The target is a DNA mismatch repair protein MutS-like N-terminal domain-containing protein from Bacteroidales.

Target sequence: MNDYNSGAEPCWIPLTELIETRLFDIIRTEDITGRFIRLYGAGDYWHAFEESAYQLSQLFGTHDVTVLRHKVYPFPVLMASISDDELQAYGKNHIFRKKVSGYRELVGMGISMKRYKEWHKKEVMKFSSLP

Starting nanobody, numbered sequentially along the chain: QVQLQESGGGLVQAGGSLRLSCTTSGFTFNIRAISWFRQAPGEEREFVGAIYVQTGSTDYADSVEGRFTISRDNAKNTFYLQMNSLKTEDTAVYYCARQRIVRSGNIALYPYDVWGQGTQVTVSS

Here is the predicted structure of the unmutated complex.
């Protein structure tokens, strides 16, 4: 029952499966231009990574941002999440650039590289204080 | 059902002190930290500090270092934020939040999965 030494609780399984199978492809697709916000479905939630996570957090707030680590990836990855209900509400007044099973693409707002790097550093520091 | 409840907020004069409490209800595994955040109107939520449940160590934002102290009671269901030498800039709604560890296969996630409702702190000049 101790998650430190066992698998994830059932509610986390869809997300952990997404990350295990797709993380590197997802990260490779992200870029600093901020033209798109890319969302990946898992369970009742949609998740964005890195640059897309930054933009999503600016639209919906920062309390759904988390850090993840992968054993063979040397950098911390930031992820932002919103519920399916929140995304549906957003979609009533905005056009999706792409809408297929398990993936949504929103029009991005553009990214300042300076602000993104500052945000990334600050968010990672909130999660990485243990030795 | 796990919930966090902040209390102890209020009005205090600059230079004064205030202690906030965060009480957890319910049983939970794989807690990494109990952290404090604050948000002033029109501002983004700001990390204040954390206490790490496995080690007891603490970490603080630069803006409060030396003035704020996080601790926990012996029963380990209540966490405190002691705020000293308060400034008007410390005026905000203060939230406590629970950080989990979620491990599966090659990955680890460190989400803040439970948030309190917040308690207002107002520092008058």

Nothing here has been measured: every structure and every effect on binding is a computed prediction.

The first variant carries R103V and N106L, both in CDR3. Arg103 has no stable partner, while Asn106 hydrogen-bonds to the target's Glu20, rests against His70 and Lys71, and pairs with the Lys71 backbone. Predicted affinity worsens sharply, and no reliable binding pose remains. Leucine cannot make the side-chain hydrogen bond to Glu20, a plausible cost, though the loss of the arginine may also contribute.

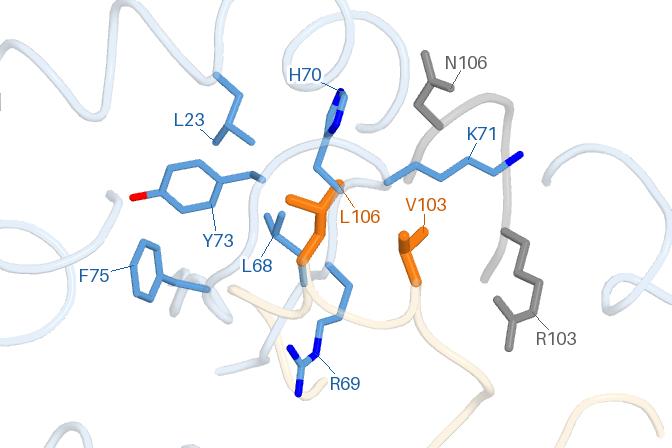
N106L and R103V overlaid on the earlier pose, with old side chains gray, new ones orange, and target residues including His70 and Lys71 blue. In every panel, a dashed line is a polar contact in that particular model; the text goes by what most predictions agree on, which may be fewer bonds.

R103L comes next, paired with A108G, which alters a CDR3 residue whose backbone pairs with that of target Arg69. The modelled complex forms far less readily than with the starting design, still the current lead, and the nanobody cannot be placed with confidence. Glycine could make the same backbone bond, but its flexibility may loosen this stretch. Arg103 is again a second suspect.

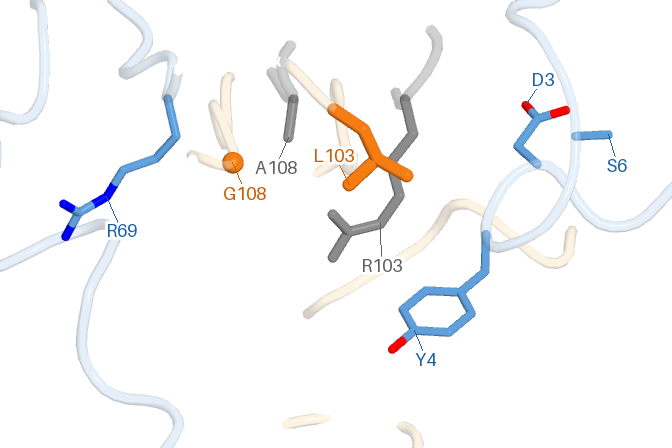
R103L and A108G overlaid on the earlier pose, with target Asp3, Tyr4 and Arg69.

R32T and V102F change CDR1 Arg32, which lies against target Leu130, and CDR3 Val102, which lies against target Trp12. Relative to the current lead, predicted affinity decreases. Thr32 only grazes Leu130, and although Phe102 still meets Trp12, the nanobody shifts. Threonine may be too short for its site, or the ring too bulky to replace valine without moving the loop.

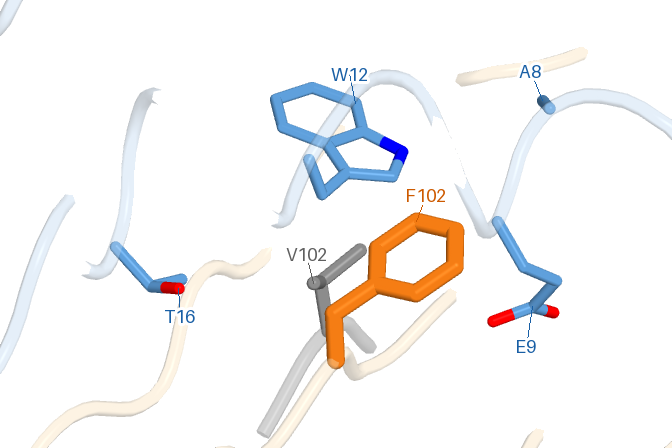
V102F with target Glu9, Trp12 and Thr16.

Another variant combines R32T with R103T, replacing both the arginine on target Leu130 and the one without a steady partner. Its computed binding trails the current lead by a wide margin, with no dependable pose. R32T still allows docking when paired with V102F, so suspicion falls on position 103, although direct contacts do not explain why.

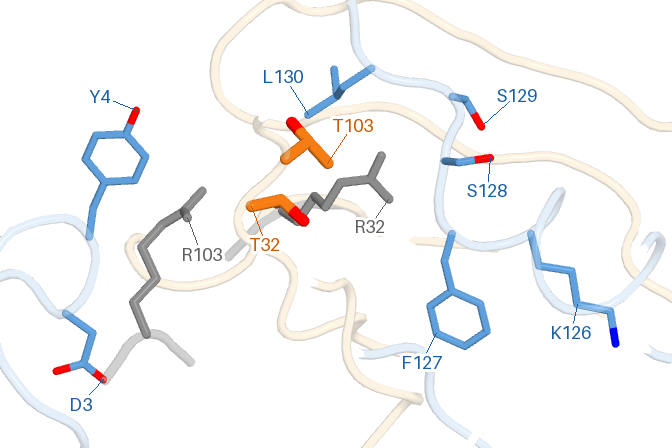
R32T and R103T overlaid on the earlier pose, with target Asp3, Tyr4 and Leu130.

S104Y and L109E both fall in CDR3. Ser104 sits against Thr16 on a target helix, and Leu109 fits against the target's Trp12, Leu15 and Leu68. Incorporating the pair is predicted to reduce affinity severely. No convincing complex emerges. A carboxylate on that hydrophobic patch would lose water without gaining a compensating charge, which is the likelier problem, but the large tyrosine could also crowd the helix.

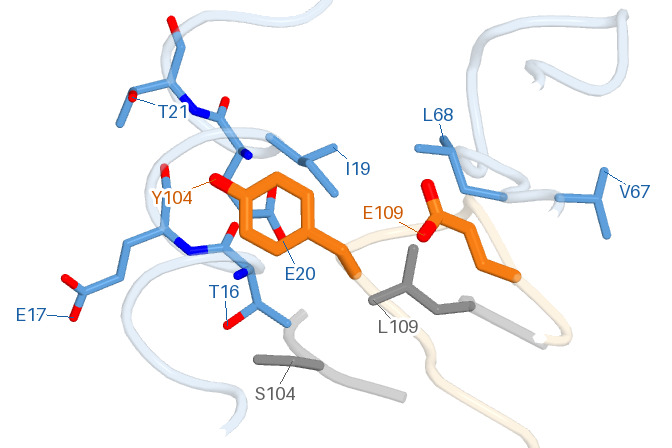
L109E and S104Y overlaid on the earlier pose, with target Thr16, Ile19 and Leu68.

N30Q lengthens a CDR1 residue that brushes target Asn2, and A108Y puts a ring on the residue paired with the backbone of target Arg69. Predicted affinity worsens. Gln30 now reaches target Tyr4, and Tyr108 keeps the backbone pairing while leaning on target Lys71. However, binder Asn106 loses its hydrogen bonds to Glu20, framework Phe37 leaves target Lys126, and binder Arg103 comes close to the like-charged Lys71. The added packing apparently does not pay for what it disturbs.

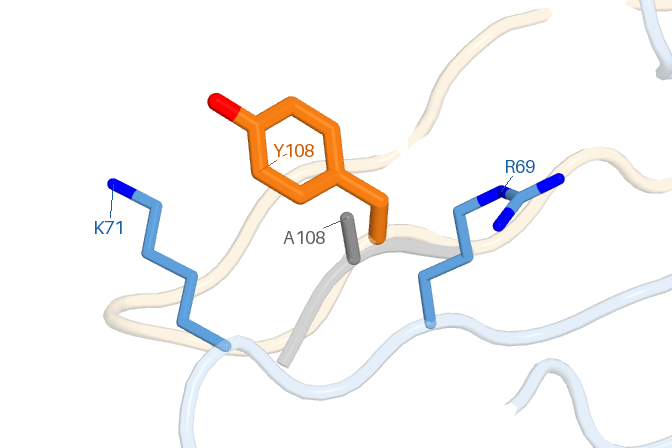
A108Y with target Arg69 and Lys71.

R32L and R103W put hydrophobic side chains in place of the arginine touching target Leu130 and the unpartnered one in CDR3. The complex is predicted to form much less readily, and its geometry becomes uncertain. Leucine should be a reasonable neighbor for Leu130, so lost positive charge is a possible explanation, as is the bulk of tryptophan.

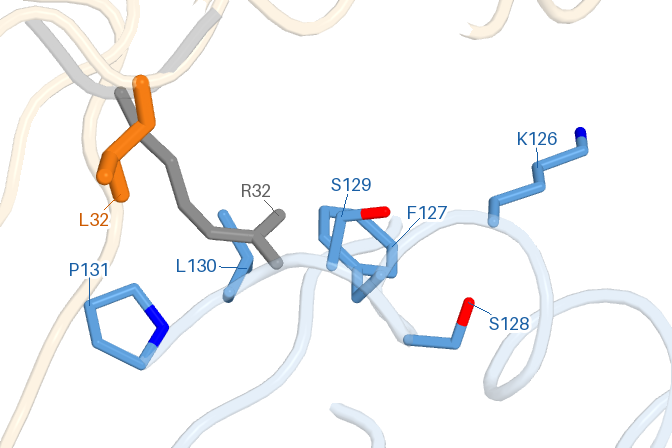
R32L with the target's tail, Lys126 to Pro131.

R103K keeps the charge at the unpartnered position, and comes with Y112K. In the current lead, CDR3 Tyr112 hydrogen-bonds to the backbone of target Lys126 and lies against Phe127. Predicted affinity is roughly maintained, and neither substitution is carried forward.

Lys103 has no steady contact either, while Lys112 forms a salt bridge with target Asp64. The nanobody shifts, bringing its Phe47, Ile107 and Leu109 onto target Pro131, Leu68 and Thr66, respectively. In exchange it gives up the packing of Arg32 on Leu130 and Phe37 on Lys126, and the hydrogen bond from Tyr52 to Ser129. Gains and losses seem to cancel. The tolerance of lysine at 103 suggests that charge matters there.

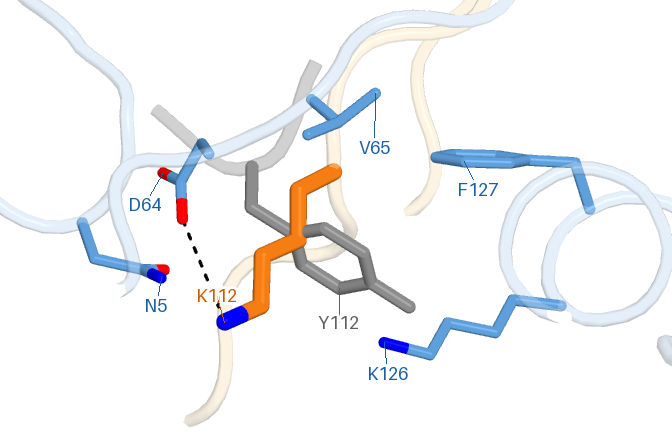
Y112K with target Asp64, Lys126 and Phe127.

R32G removes the side chain that meets target Leu130, and I101T changes a CDR3 residue with no lasting target contact. Modelled binding falls far behind that of the current lead, and no pose can be trusted. Glycine may make CDR1 too mobile, or Ile101 may help support CDR3 from within the nanobody; the pair cannot separate these possibilities.

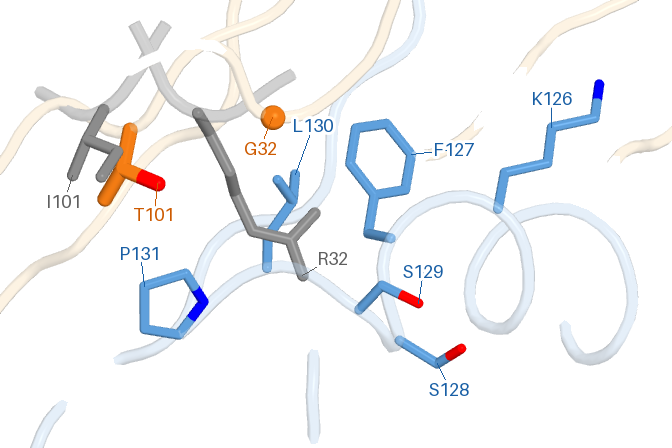
R32G and I101T with target Lys126 to Pro131.

Y52L and Q99T both face the target's tail. CDR2 Tyr52 rests on target Ser129 and hydrogen-bonds to it, while CDR3 Gln99 just reaches target Phe127. Computed affinity worsens. Leu52 only skims Ser129, and Thr99 has no stable contact. Elsewhere, binder Tyr110 comes off target Arg69, and binder Tyr112 loses its bond to the Lys126 backbone, so the cost may come partly from unsettling the end of CDR3.

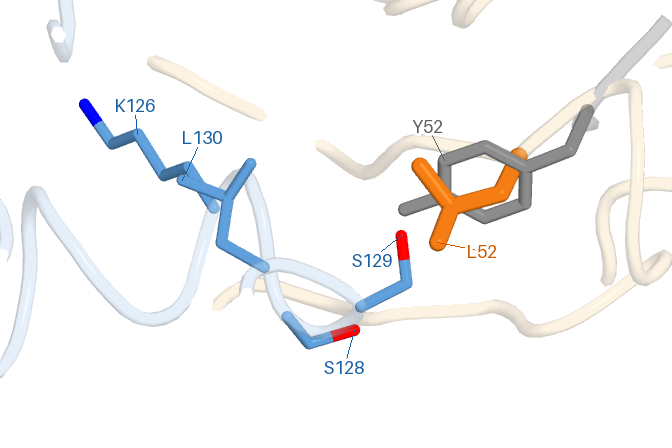
Y52L with target Lys126, Ser128 and Ser129.

With R32N and R103F, an amide replaces the arginine on target Leu130 and an aromatic ring replaces the one lacking a partner. The modelled complex forms far less readily and has no well-defined arrangement. Every variant with an uncharged residue at 103 shares this result. Longer-range attraction to acidic target residues, or an effect on loop shape, could account for it, but each of those variants carries a second substitution.

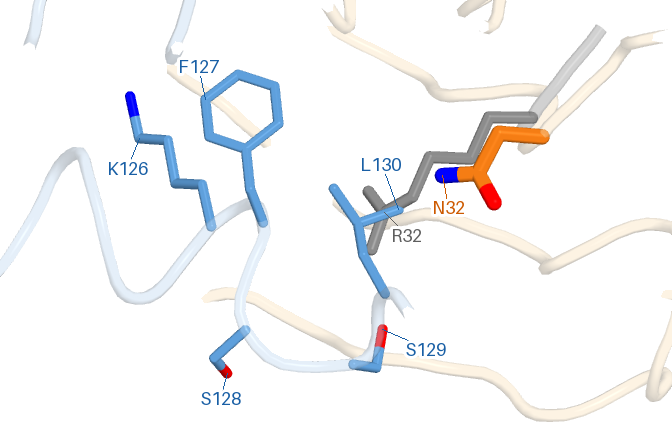
R32N with target Phe127, Ser129 and Leu130.

V102L enlarges the valine on target Trp12, and N106D puts a charge on the residue that bonds to target Glu20 and lies along His70 and Lys71. Against the current lead, expected affinity decreases. Asp106 keeps the His70 and Lys71 contacts, backbone pairing included, but no longer bonds to Glu20, probably because the carboxylates repel. The pose shifts, and neither Leu102 nor binder Pro111 holds on to Trp12. New contacts from binder Ser104 to Glu20 and from binder Tyr110 to Phe127 appear insufficient to compensate.

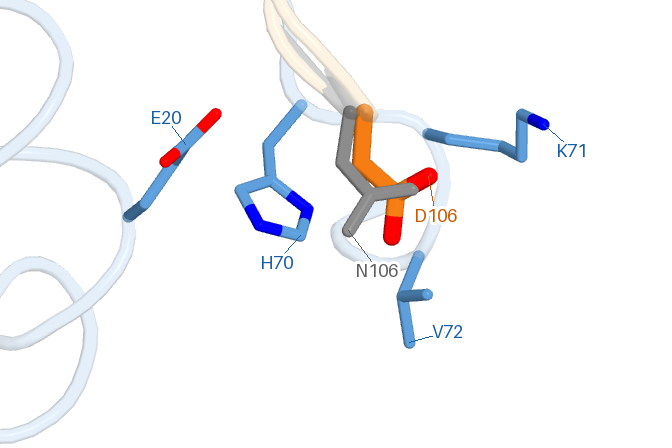
N106D with target Glu20, His70 and Lys71.

Y52R and S57D both lie in CDR2, where Tyr52 packs and hydrogen-bonds with target Ser129 and Ser57 has no regular partner. Incorporating them is predicted to boost affinity, and this variant becomes the current lead. The contacts do not explain the gain: Arg52 only brushes target Pro131, and Asp57 makes no steady contact. A long, positive side chain may suit the target's C-terminal end, but neither substitution is tested alone. Tyrosine at 52 is evidently replaceable.

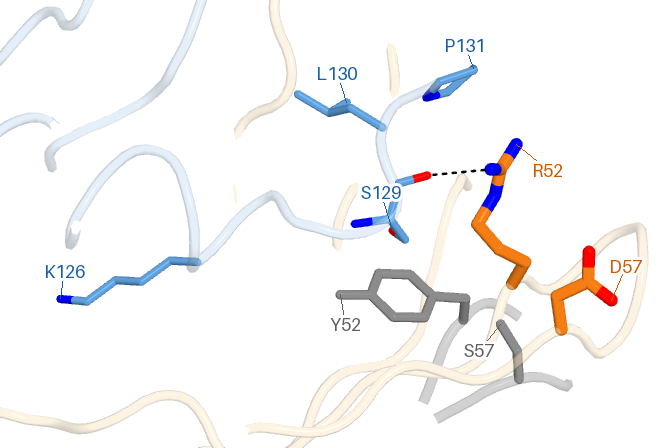
Y52R and S57D with target Ser129, Leu130 and Pro131.

On this new background come N30L and A108I. Asn30 now has no stable target contact, and Ala108 still pairs with the backbone of target Arg69. Predicted affinity worsens. Leu30 finds no partner and Ile108 preserves the pairing, but binder Tyr110 loses its packing on Arg69 and binder Tyr112 its bond to the Lys126 backbone. A branched side chain at 108 may disturb how the loop lies along the target strand, although an effect of Leu30 cannot be excluded.

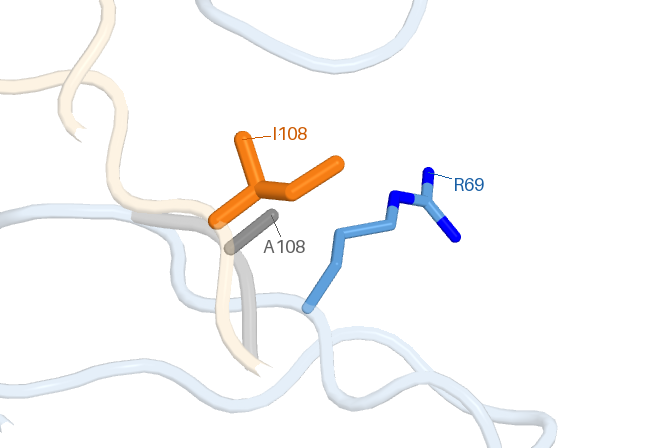
A108I with target Arg69.

R32W and Y110F follow. In the current lead, Arg32 lightly touches the target's Phe127, Ser129, Leu130 and Pro131. CDR3 Tyr110 makes a backbone hydrogen bond to target Thr66, pairs with the Val67 backbone, and lies against Val67 and Arg69. The variant's predicted binding trails that of the current lead.

Trp32 settles on Phe127, Leu130 and Pro131. Phe110 keeps the Val67 pairing and the Arg69 contact and adds Phe127, but the Thr66 bond and the packing on Val67 are gone. Closer packing on the tail may not offset a poorer fit along the strand or the lost charge at 32.

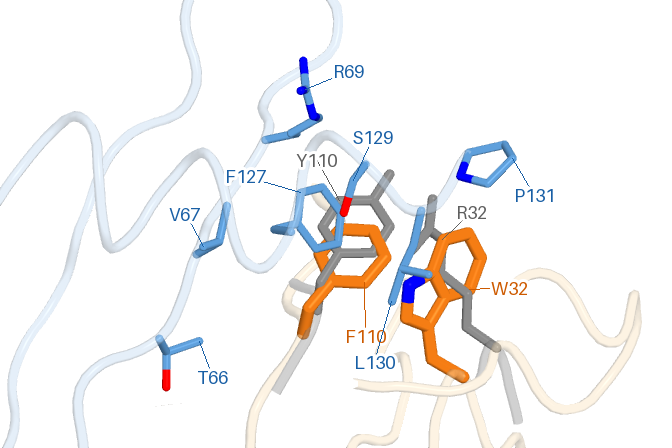
Y110F and R32W with target Val67, Arg69, Phe127 and Leu130.

Q99W and G105Q enlarge two CDR3 residues at the fringe of the interface: Gln99 grazes target Phe127, and Gly105 grazes target Glu20 and Lys71. The complex is predicted to form much less readily, with no credible docking. Gly105 may permit a turn that positions its neighbor Asn106, and tryptophan may not fit at the base of the loop. Either could upset CDR3.

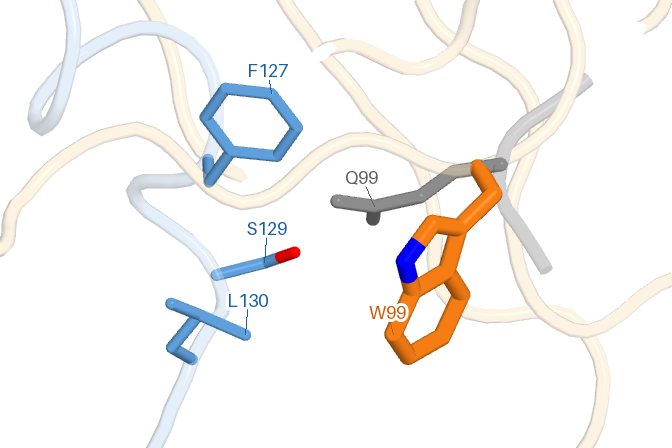
Q99W overlaid on the earlier pose, with target Phe127, Ser129 and Leu130.

R100N and P111F alter opposite sides of CDR3. Arg100 lies against target Asp3 and forms a salt bridge with Glu9, while Pro111 rests on target Trp12. With the current lead as reference, predicted affinity increases, and both substitutions are kept.

Asn100 has no steady contact, whereas Phe111 spans target Trp12 and Thr66. The binder's Asn106, Ile107 and Leu109 gain packing on target Glu20, Leu68 and Thr66, respectively, though Ile107 leaves His70 and Tyr110 loses its backbone bond to Thr66. The phenyl ring plausibly fills the space between helix and strand better than proline, outweighing the salt bridge, but removing Arg100 could itself help the loop settle.

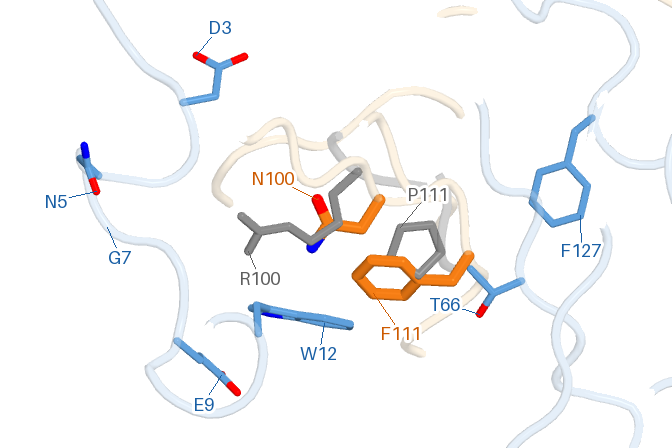
P111F and R100N with target Asp3, Glu9, Trp12 and Thr66.

This variant is the best overall, carrying Y52R, S57D, R100N and P111F. Its predicted binding is far better than that of the starting nanobody, and its interface is modelled with confidence.

Final sequence: QVQLQESGGGLVQAGGSLRLSCTTSGFTFNIRAISWFRQAPGEEREFVGAIRVQTGDTDYADSVEGRFTISRDNAKNTFYLQMNSLKTEDTAVYYCARQNIVRSGNIALYFYDVWGQGTQVTVSS

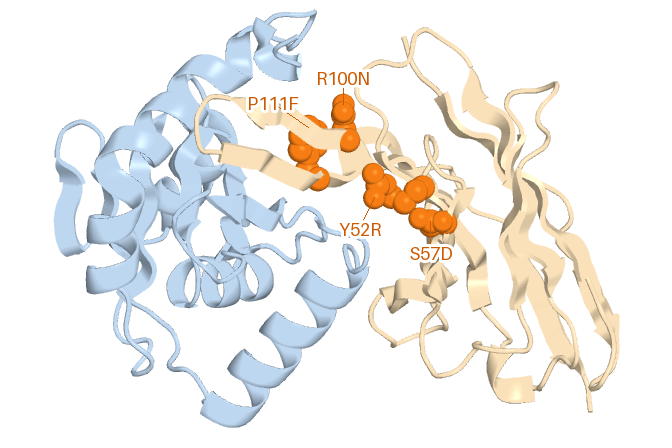
The whole final complex, with the target pale blue, the binder pale orange, and the side chains from Y52R, S57D, R100N and P111F as orange spheres.

The predictions favor a binder whose CDR3 runs along the target's strand and adjoining loop, with the backbones of Asn106, Ala108 and Tyr110 paired to target Lys71, Arg69 and Val67. Position 106 suits a neutral amide that can bond to target Glu20, and 108 suits a small alanine. Hydrophobic side chains cover the neighboring surface: binder Val102, Leu109 and an aromatic Phe111 gather around target Trp12, while Ile107 bridges target Thr16, Ile19 and Leu68.

At the target's C-terminal end, the favored design mixes aromatic and polar groups. Framework Phe37 and Phe47 meet target Lys126, binder Tyr110 and Tyr112 meet target Phe127, and binder Asp59 and Arg52 hydrogen-bond to target Ser128 and the Ser129 backbone, respectively.

Because the substitutions all come in pairs, single-position preferences remain inferences. With that caution, the predictions favor keeping Arg32, Gly105 and a positive residue at 103 in the binder, despite their sparse contacts. They disfavor an acid at 106 or 109, leucine at 106, glycine or bulk at 108, and larger side chains that gain peripheral packing at the expense of CDR3's hydrogen bonds.